The target is the peptidoglycan L-alanyl-D-glutamate endopeptidase CwlK.

Target sequence: MDKVTQDRIKLLHPKVRDEVSKIVNEANNLLTKHSQIRIVQGLRTIEEQNDLYAQGRTKQGKKVTNAKGGSSFHNYGLAVDFCLLIDDKEISWNMAKDYDEDGKADWTEVVEVFKKYGWEWGGNWSSIKDYPHFQKTFGYTWQKLLDKYNKSDFISGTKYVNI

Starting nanobody, numbered sequentially: QVQLQESGGGLVQAGGSLRLSCAASGRISKDYIIGWFRQAPGKEREFVAAVLLIDGSTYYADSVKGRFTISRDNAKNTVFLQMNSLKPEDTAVYYCAGVLEALFPRGSLGGFYWGKGTQVTVSS

Modelled complex:
């Protein structure tokens, strides 16, 4: 597991950190030649999400999101986006490539491991698909999680919502 | 908030080499990707190569892979594009670009910071 991925897993919601680490290690064992998982986004705090929302509104640039802080499972550390890291050097979003030459796209092998652990894949969404994205909601909507956040319903000593 | 300044463009014969530089300044963090896009006359701006500031990982368009190398100097927030085995179809204005990693590749080009561009002309 690369250092960037390790550091990003440590920022996830405490309830999912060990499971995501296990998923990444298991998927990397299936990706036996050139590829491994890179977590490209885990936690994006409500403040960070609001900064993105402000772009093209109160800040320079064009709009990049219509989502205010609290409307993404990334804001609660309950979502990850991934890509492939090839030979410890090159990142890839090539969903069709079989880097380990086992007759299956490496992307598909990663998806199967996440789904085995009960994670929801953005590639299965009926409207706008998000193929790098996985989330584990524990039955909560983002509105319910935001309500908990606004009521300071946190794990003691943190800003992670109790779930 | 982010300023990008390209240099190193020019005229070169087919099979030749050029090295482009992009100096990044302002509110740059390790969460940024810095890279290169190019635009030929009458065509849309297209991705060329990028480097992640968090760990130096790279990403290349298929059309340049094996011929172009992106690298960085961490001390100065400078990104380089070494272009070898140049072809006439590489003729374009090359733009340095910066974007948050979380927005790439899914972000719109509107979320990118752009340099002014540098002309690369490859004669046959």

All structures and binding outcomes here come from computation, not experiment.

## Candidate 1

The binder replacements are S57→A, A102→S and R106→K. S57 and A102 only graze the target, while R106 forms salt bridges with target D81 and D130. The modelled interaction gets stronger, and this candidate becomes the incumbent.

K106 keeps both bridges, and S102 hydrogen-bonds to target Q41 and R44. Binder D31, L100 and Y113 also gain contacts. A hydroxyl beside polar partners plausibly helps, though its effect is not isolated.

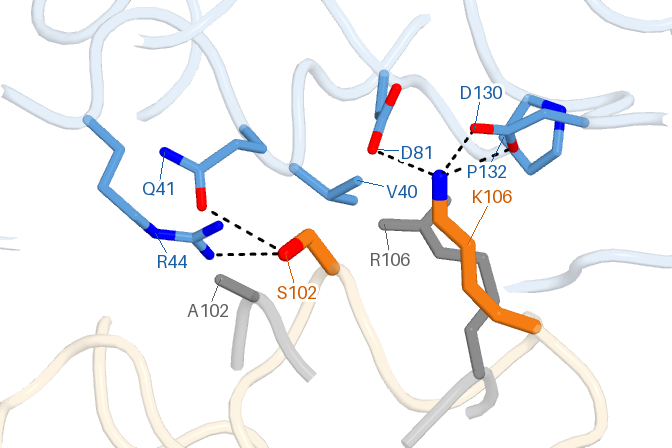
R106→K and A102→S near target Q41, R44, D81 and D130, with old side chains gray, new ones orange and target residues blue. The close-ups each come from a single predicted structure, whose polar contacts are dashed; some don't hold up in repeat predictions, and the text doesn't count them.

## Candidate 2

L52→I, A57→D and L100→I alter two leucines, resting on target I91 and target L52 respectively, and an alanine skimming target K89 and I91. A much weaker binder is expected.

No reliable pose emerges, so the cause is uncertain. A new charge beside the target's hydrophobic I91 may be costly.

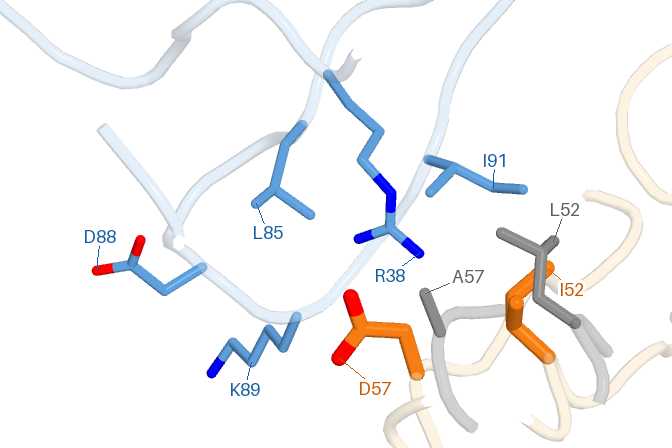
A57→D and L52→I near target R38, D88, K89 and I91.

## Candidate 3

A57→S and K106→R restore starting residues, one beside target I91 and one bridging target D81 and D130. E101→A removes a glutamate that pairs with target R8 and touches V40. The modelled interaction gets weaker.

R106 keeps both bridges, but A101 cannot pair with R8. That lost attraction may matter, as may the reversions.

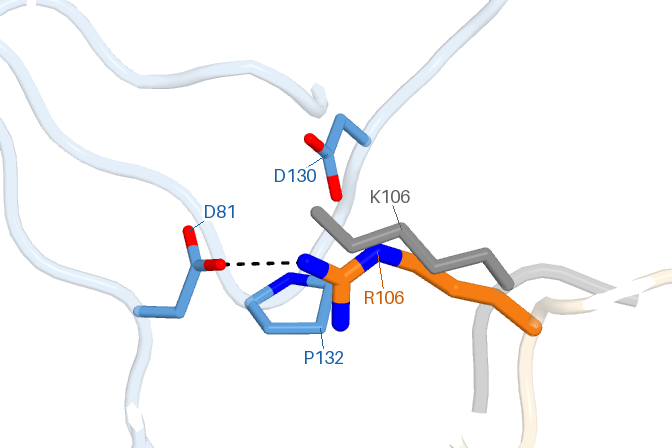
K106→R beside target D81, D130 and P132.

## Candidate 4

D31→E lengthens a partner of target R8, while Y59→S and P105→S replace rings lying against target W93, with Y59 also covering I91. The modelled interaction is essentially unchanged, and the incumbent stays.

E31 retains the salt bridge and S105 still meets W93. S59 trades its packing for a hydrogen bond to the I91 backbone, which may compensate.

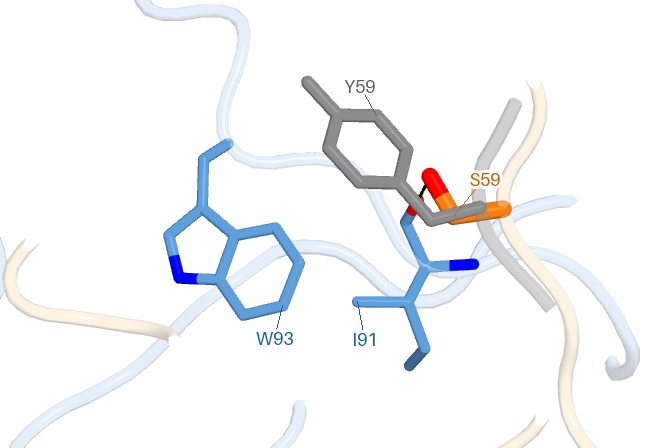
Y59→S beside target I91 and W93.

## Candidate 5

This candidate combines L52→Q, D55→N and G111→V. Binder L52 contacts target I91, D55 pairs with target R38, and G111 brushes target K63 and V64. It is expected to be a much weaker binder.

Q52 hydrogen-bonds to R38, and V111 makes a backbone hydrogen bond with target Q55. However, neutral N55 loses its salt bridge, binder K106 loses both of its own, and Y59 leaves target W93. The new bonds apparently cannot repay those losses.

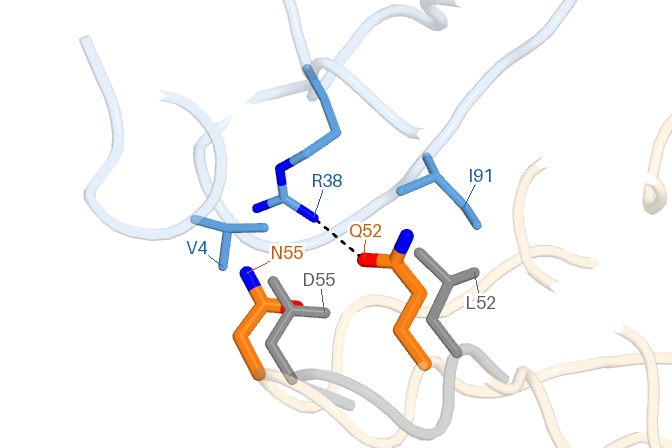
L52→Q and D55→N near target V4, R38 and I91.

## Candidate 6

L52→S shortens the leucine on target I91, A57→S alters a light contact there, and K106→R exchanges the partner of target D81 and D130. The modelled interaction weakens.

Both bridges persist and S57 settles against I91, but S52 hardly reaches it. Reduced hydrophobic cover is a possible cause, although the two reversions also appear in candidate 3.

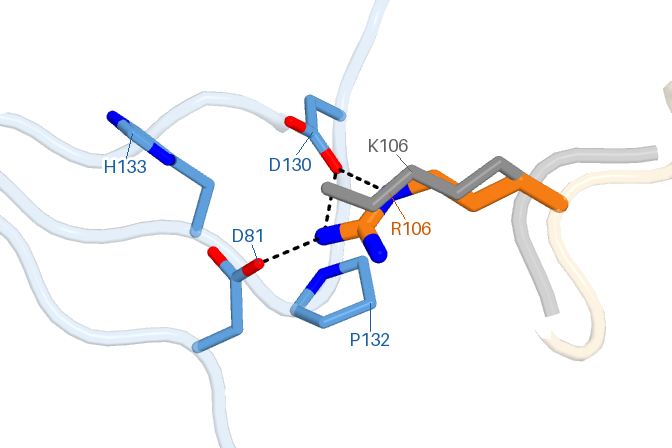
K106→R among target D81, D130, P132 and H133.

## Candidate 7

L52→W enlarges the residue on target I91. S102→T and Y113→I change hydrogen-bonding side chains, the first facing target Q41 and R44, the second target Q55. Expected binding is about the same, so the incumbent remains.

In a shifted pose, W52 still covers I91 and T102 keeps both partners, while I113 has no lasting contact. New packing by binder A57 and L103 may offset the losses, which include binder D31's salt bridge.

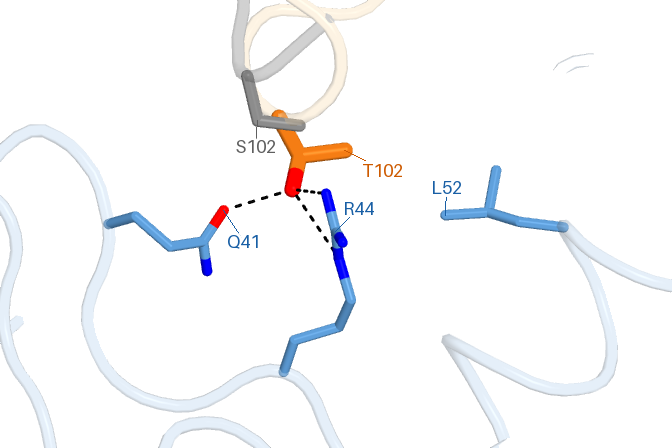
S102→T near target Q41, R44 and L52, with the old binder laid onto the new pose.

## Candidate 8

Y59→D, F104→L and P105→T all replace residues that rest on target W93. The result is expected to be a weaker binder.

The pose moves, and of the three only L104 stays on W93, though binder A50 joins it. Binder T58 also loses its backbone hydrogen bond with target I91. Stripping several rings from around the tryptophan probably loosens the fit.

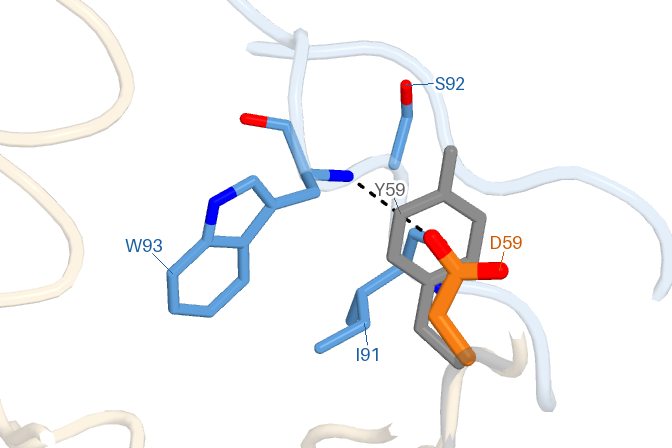
Y59→D near target I91, S92 and W93, with the old binder laid onto the new pose.

## Candidate 9

The replacements are D55→Y, T58→E and F104→I. D55 pairs with target R38, T58 bonds backbone to backbone with target K89 and I91, and F104 lies against target W93. The modelled interaction gets much weaker.

The binder shifts: Y55 hydrogen-bonds to target D7 and I104 keeps W93, but E58 disengages, and binder L52, I54 and Y59 lose packing. This broad disruption of the CDR2 loop is the likely reason.

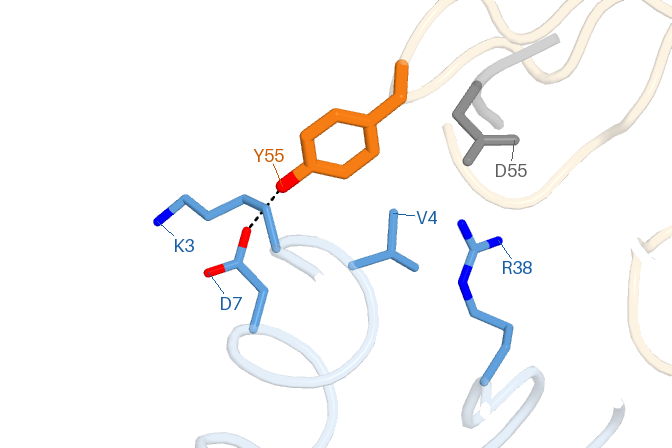
D55→Y among target K3, V4, D7 and R38.

## Candidate 10

L100→I, P105→V and G111→N change residues that respectively touch target L52, touch target W93 and skim target K63 and V64. The modelled interaction holds roughly steady, leaving the incumbent in place.

I100 and V105 preserve the packing, and N111 remains peripheral. Similar hydrophobic side chains seem adequate here, even though binder D31 loses its bridge to target R8.

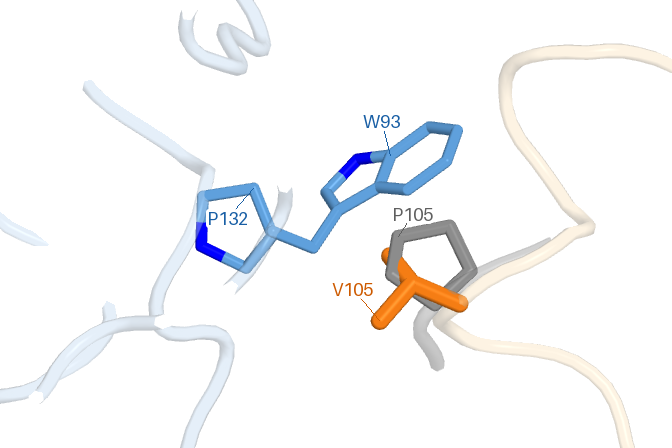
P105→V beside target W93 and P132.

## Candidate 11

I54→T and D55→S replace two residues on target V4, the latter also paired with R38. T58→F alters the backbone partner of target K89 and I91. A weaker binder is expected.

F58 keeps the backbone bonds and adds packing, while T54 and S55 hydrogen-bond to R38. These may substitute poorly for aspartate, even with binder E101 now bridging to R38. Binder Y59 also loses target W93.

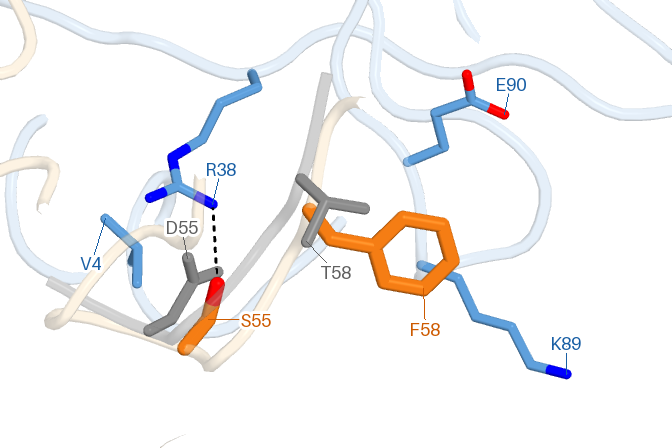
T58→F and D55→S near target V4, R38, K89 and E90.

## Candidate 12

Here T58→E joins E101→A and P105→G. T58 bonds to the backbone of target K89 and I91, E101 pairs with target R8, and P105 leans on target W93. The modelled interaction gets stronger, and all three pass into the new incumbent.

E58 preserves the backbone bonds, A101 and G105 make only faint contact, and binder L103 gains target V64. Binder S102 loses its hydrogen bond to target Q41. These contacts do not readily explain the gain.

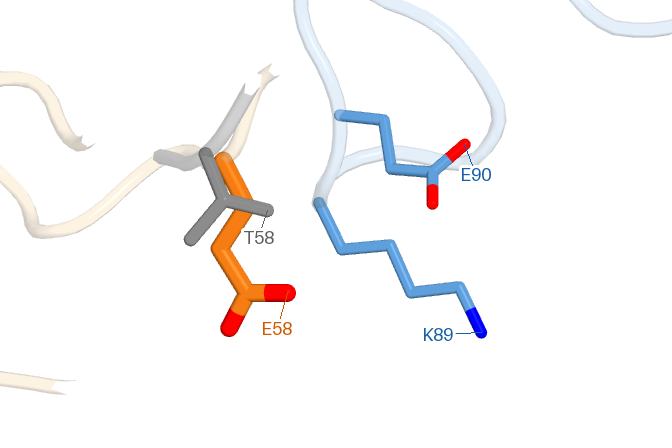
T58→E beside target K89 and E90.

## Candidate 13

I33→N and L52→G remove hydrophobic side chains from target W93 and I91, and S102→R enlarges the residue beside target Q41 and R44. This is expected to be a much weaker binder.

Its placement cannot be modelled reliably. Lost packing could contribute, as could a bulky positive charge beside R44.

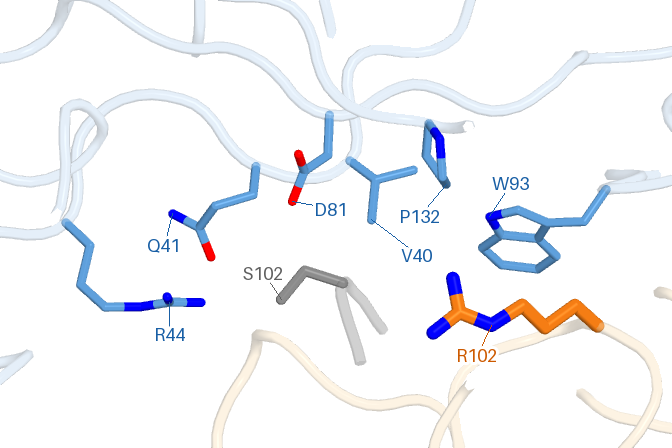
S102→R near target Q41, R44 and D81, with the variant laid onto the earlier design's pose.

## Candidate 14

L52→F, Y59→F and Y113→P affect the leucine on target I91, the tyrosine spanning target I91, S92 and W93, and the tyrosine bonded to target Q55. The modelled interaction becomes weaker.

Both phenylalanines pack only against I91, and P113 touches target G61 without the Q55 hydrogen bond. Narrower packing and the missing bond may both count.

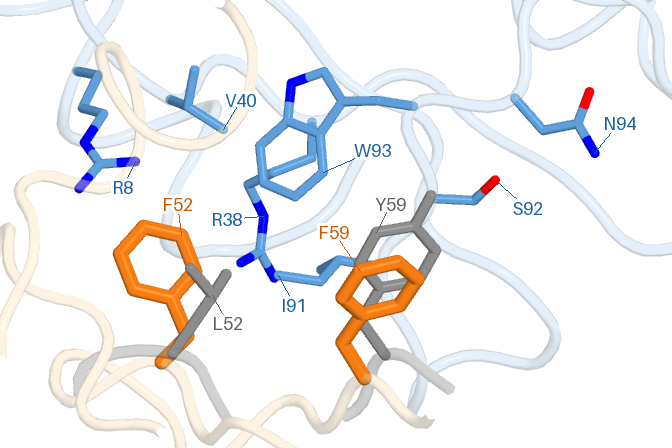
Y59→F and L52→F near target R38, I91, S92 and W93.

## Candidate 15

K30→R, V99→G and F112→L replace binder residues with no persistent target contact. The candidate is expected to be a stronger binder and becomes the incumbent.

Only L112 reaches the target, just brushing K62. Direct contacts leave the gain unexplained, though a change in loop shape is possible.

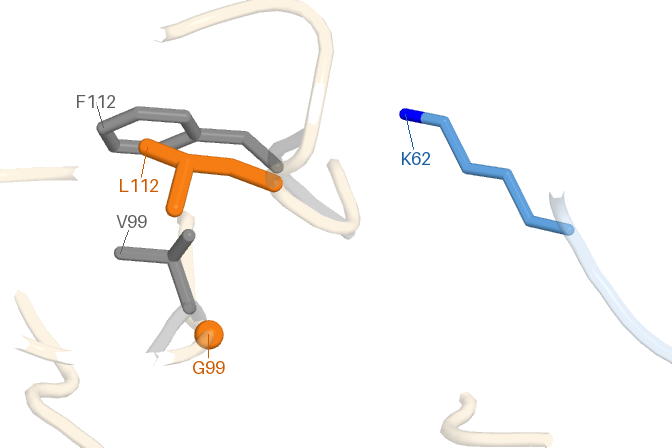
F112→L and V99→G, shown with target K62.

## What the predictions favor

Candidate 15 is the best overall and is expected to be a much stronger binder than the start. It carries K30→R, S57→A, T58→E, V99→G, E101→A, A102→S, P105→G, R106→K and F112→L.

Final sequence: QVQLQESGGGLVQAGGSLRLSCAASGRISRDYIIGWFRQAPGKEREFVAAVLLIDGAEYYADSVKGRFTISRDNAKNTVFLQMNSLKPEDTAVYYCAGGLASLFGKGSLGGLYWGKGTQVTVSS

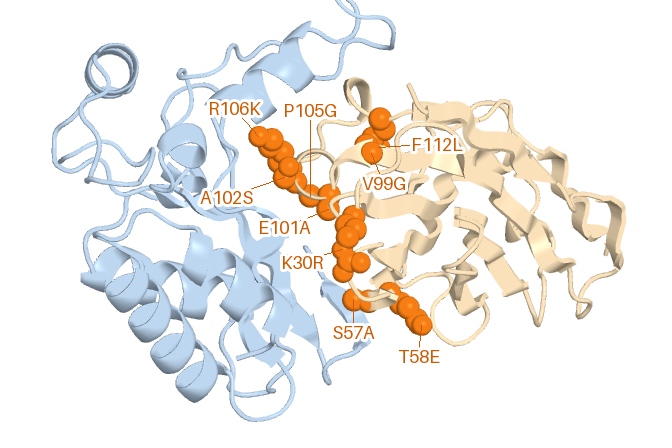
The final complex, with the target pale blue, the binder pale orange and side chains that differ from the start as orange spheres.

Because replacements come in groups, preferences at single positions are inferences. In CDR2, the predictions favor a hydrophobic residue at binder position 52 against target I91, with leucine the safest, and I54 against target V4. They favor aspartate at 55 opposite target R38, and backbone pairing from 58 to target K89 and I91, which several side chains allow. Binder I33, Y59 and F104 supply hydrophobic and aromatic cover for target W93.

In CDR3, they favor a small hydroxyl residue at 102 near target Q41 and an aliphatic one at 100 on target L52, while 101 and 105 can be small. Lysine at 106 accompanies the gains, although in the final model it rests on target P132 without its earlier salt bridges. Binder R27, D31 and K65 pair with target D51, R8 and E90 respectively, and binder Y113 hydrogen-bonds to target Q55.

The predictions argue against tiny or polar residues at binder position 52, losing the charge at 55, thinning the aromatic cover of target W93, and combinations that pull CDR2 off the target backbone.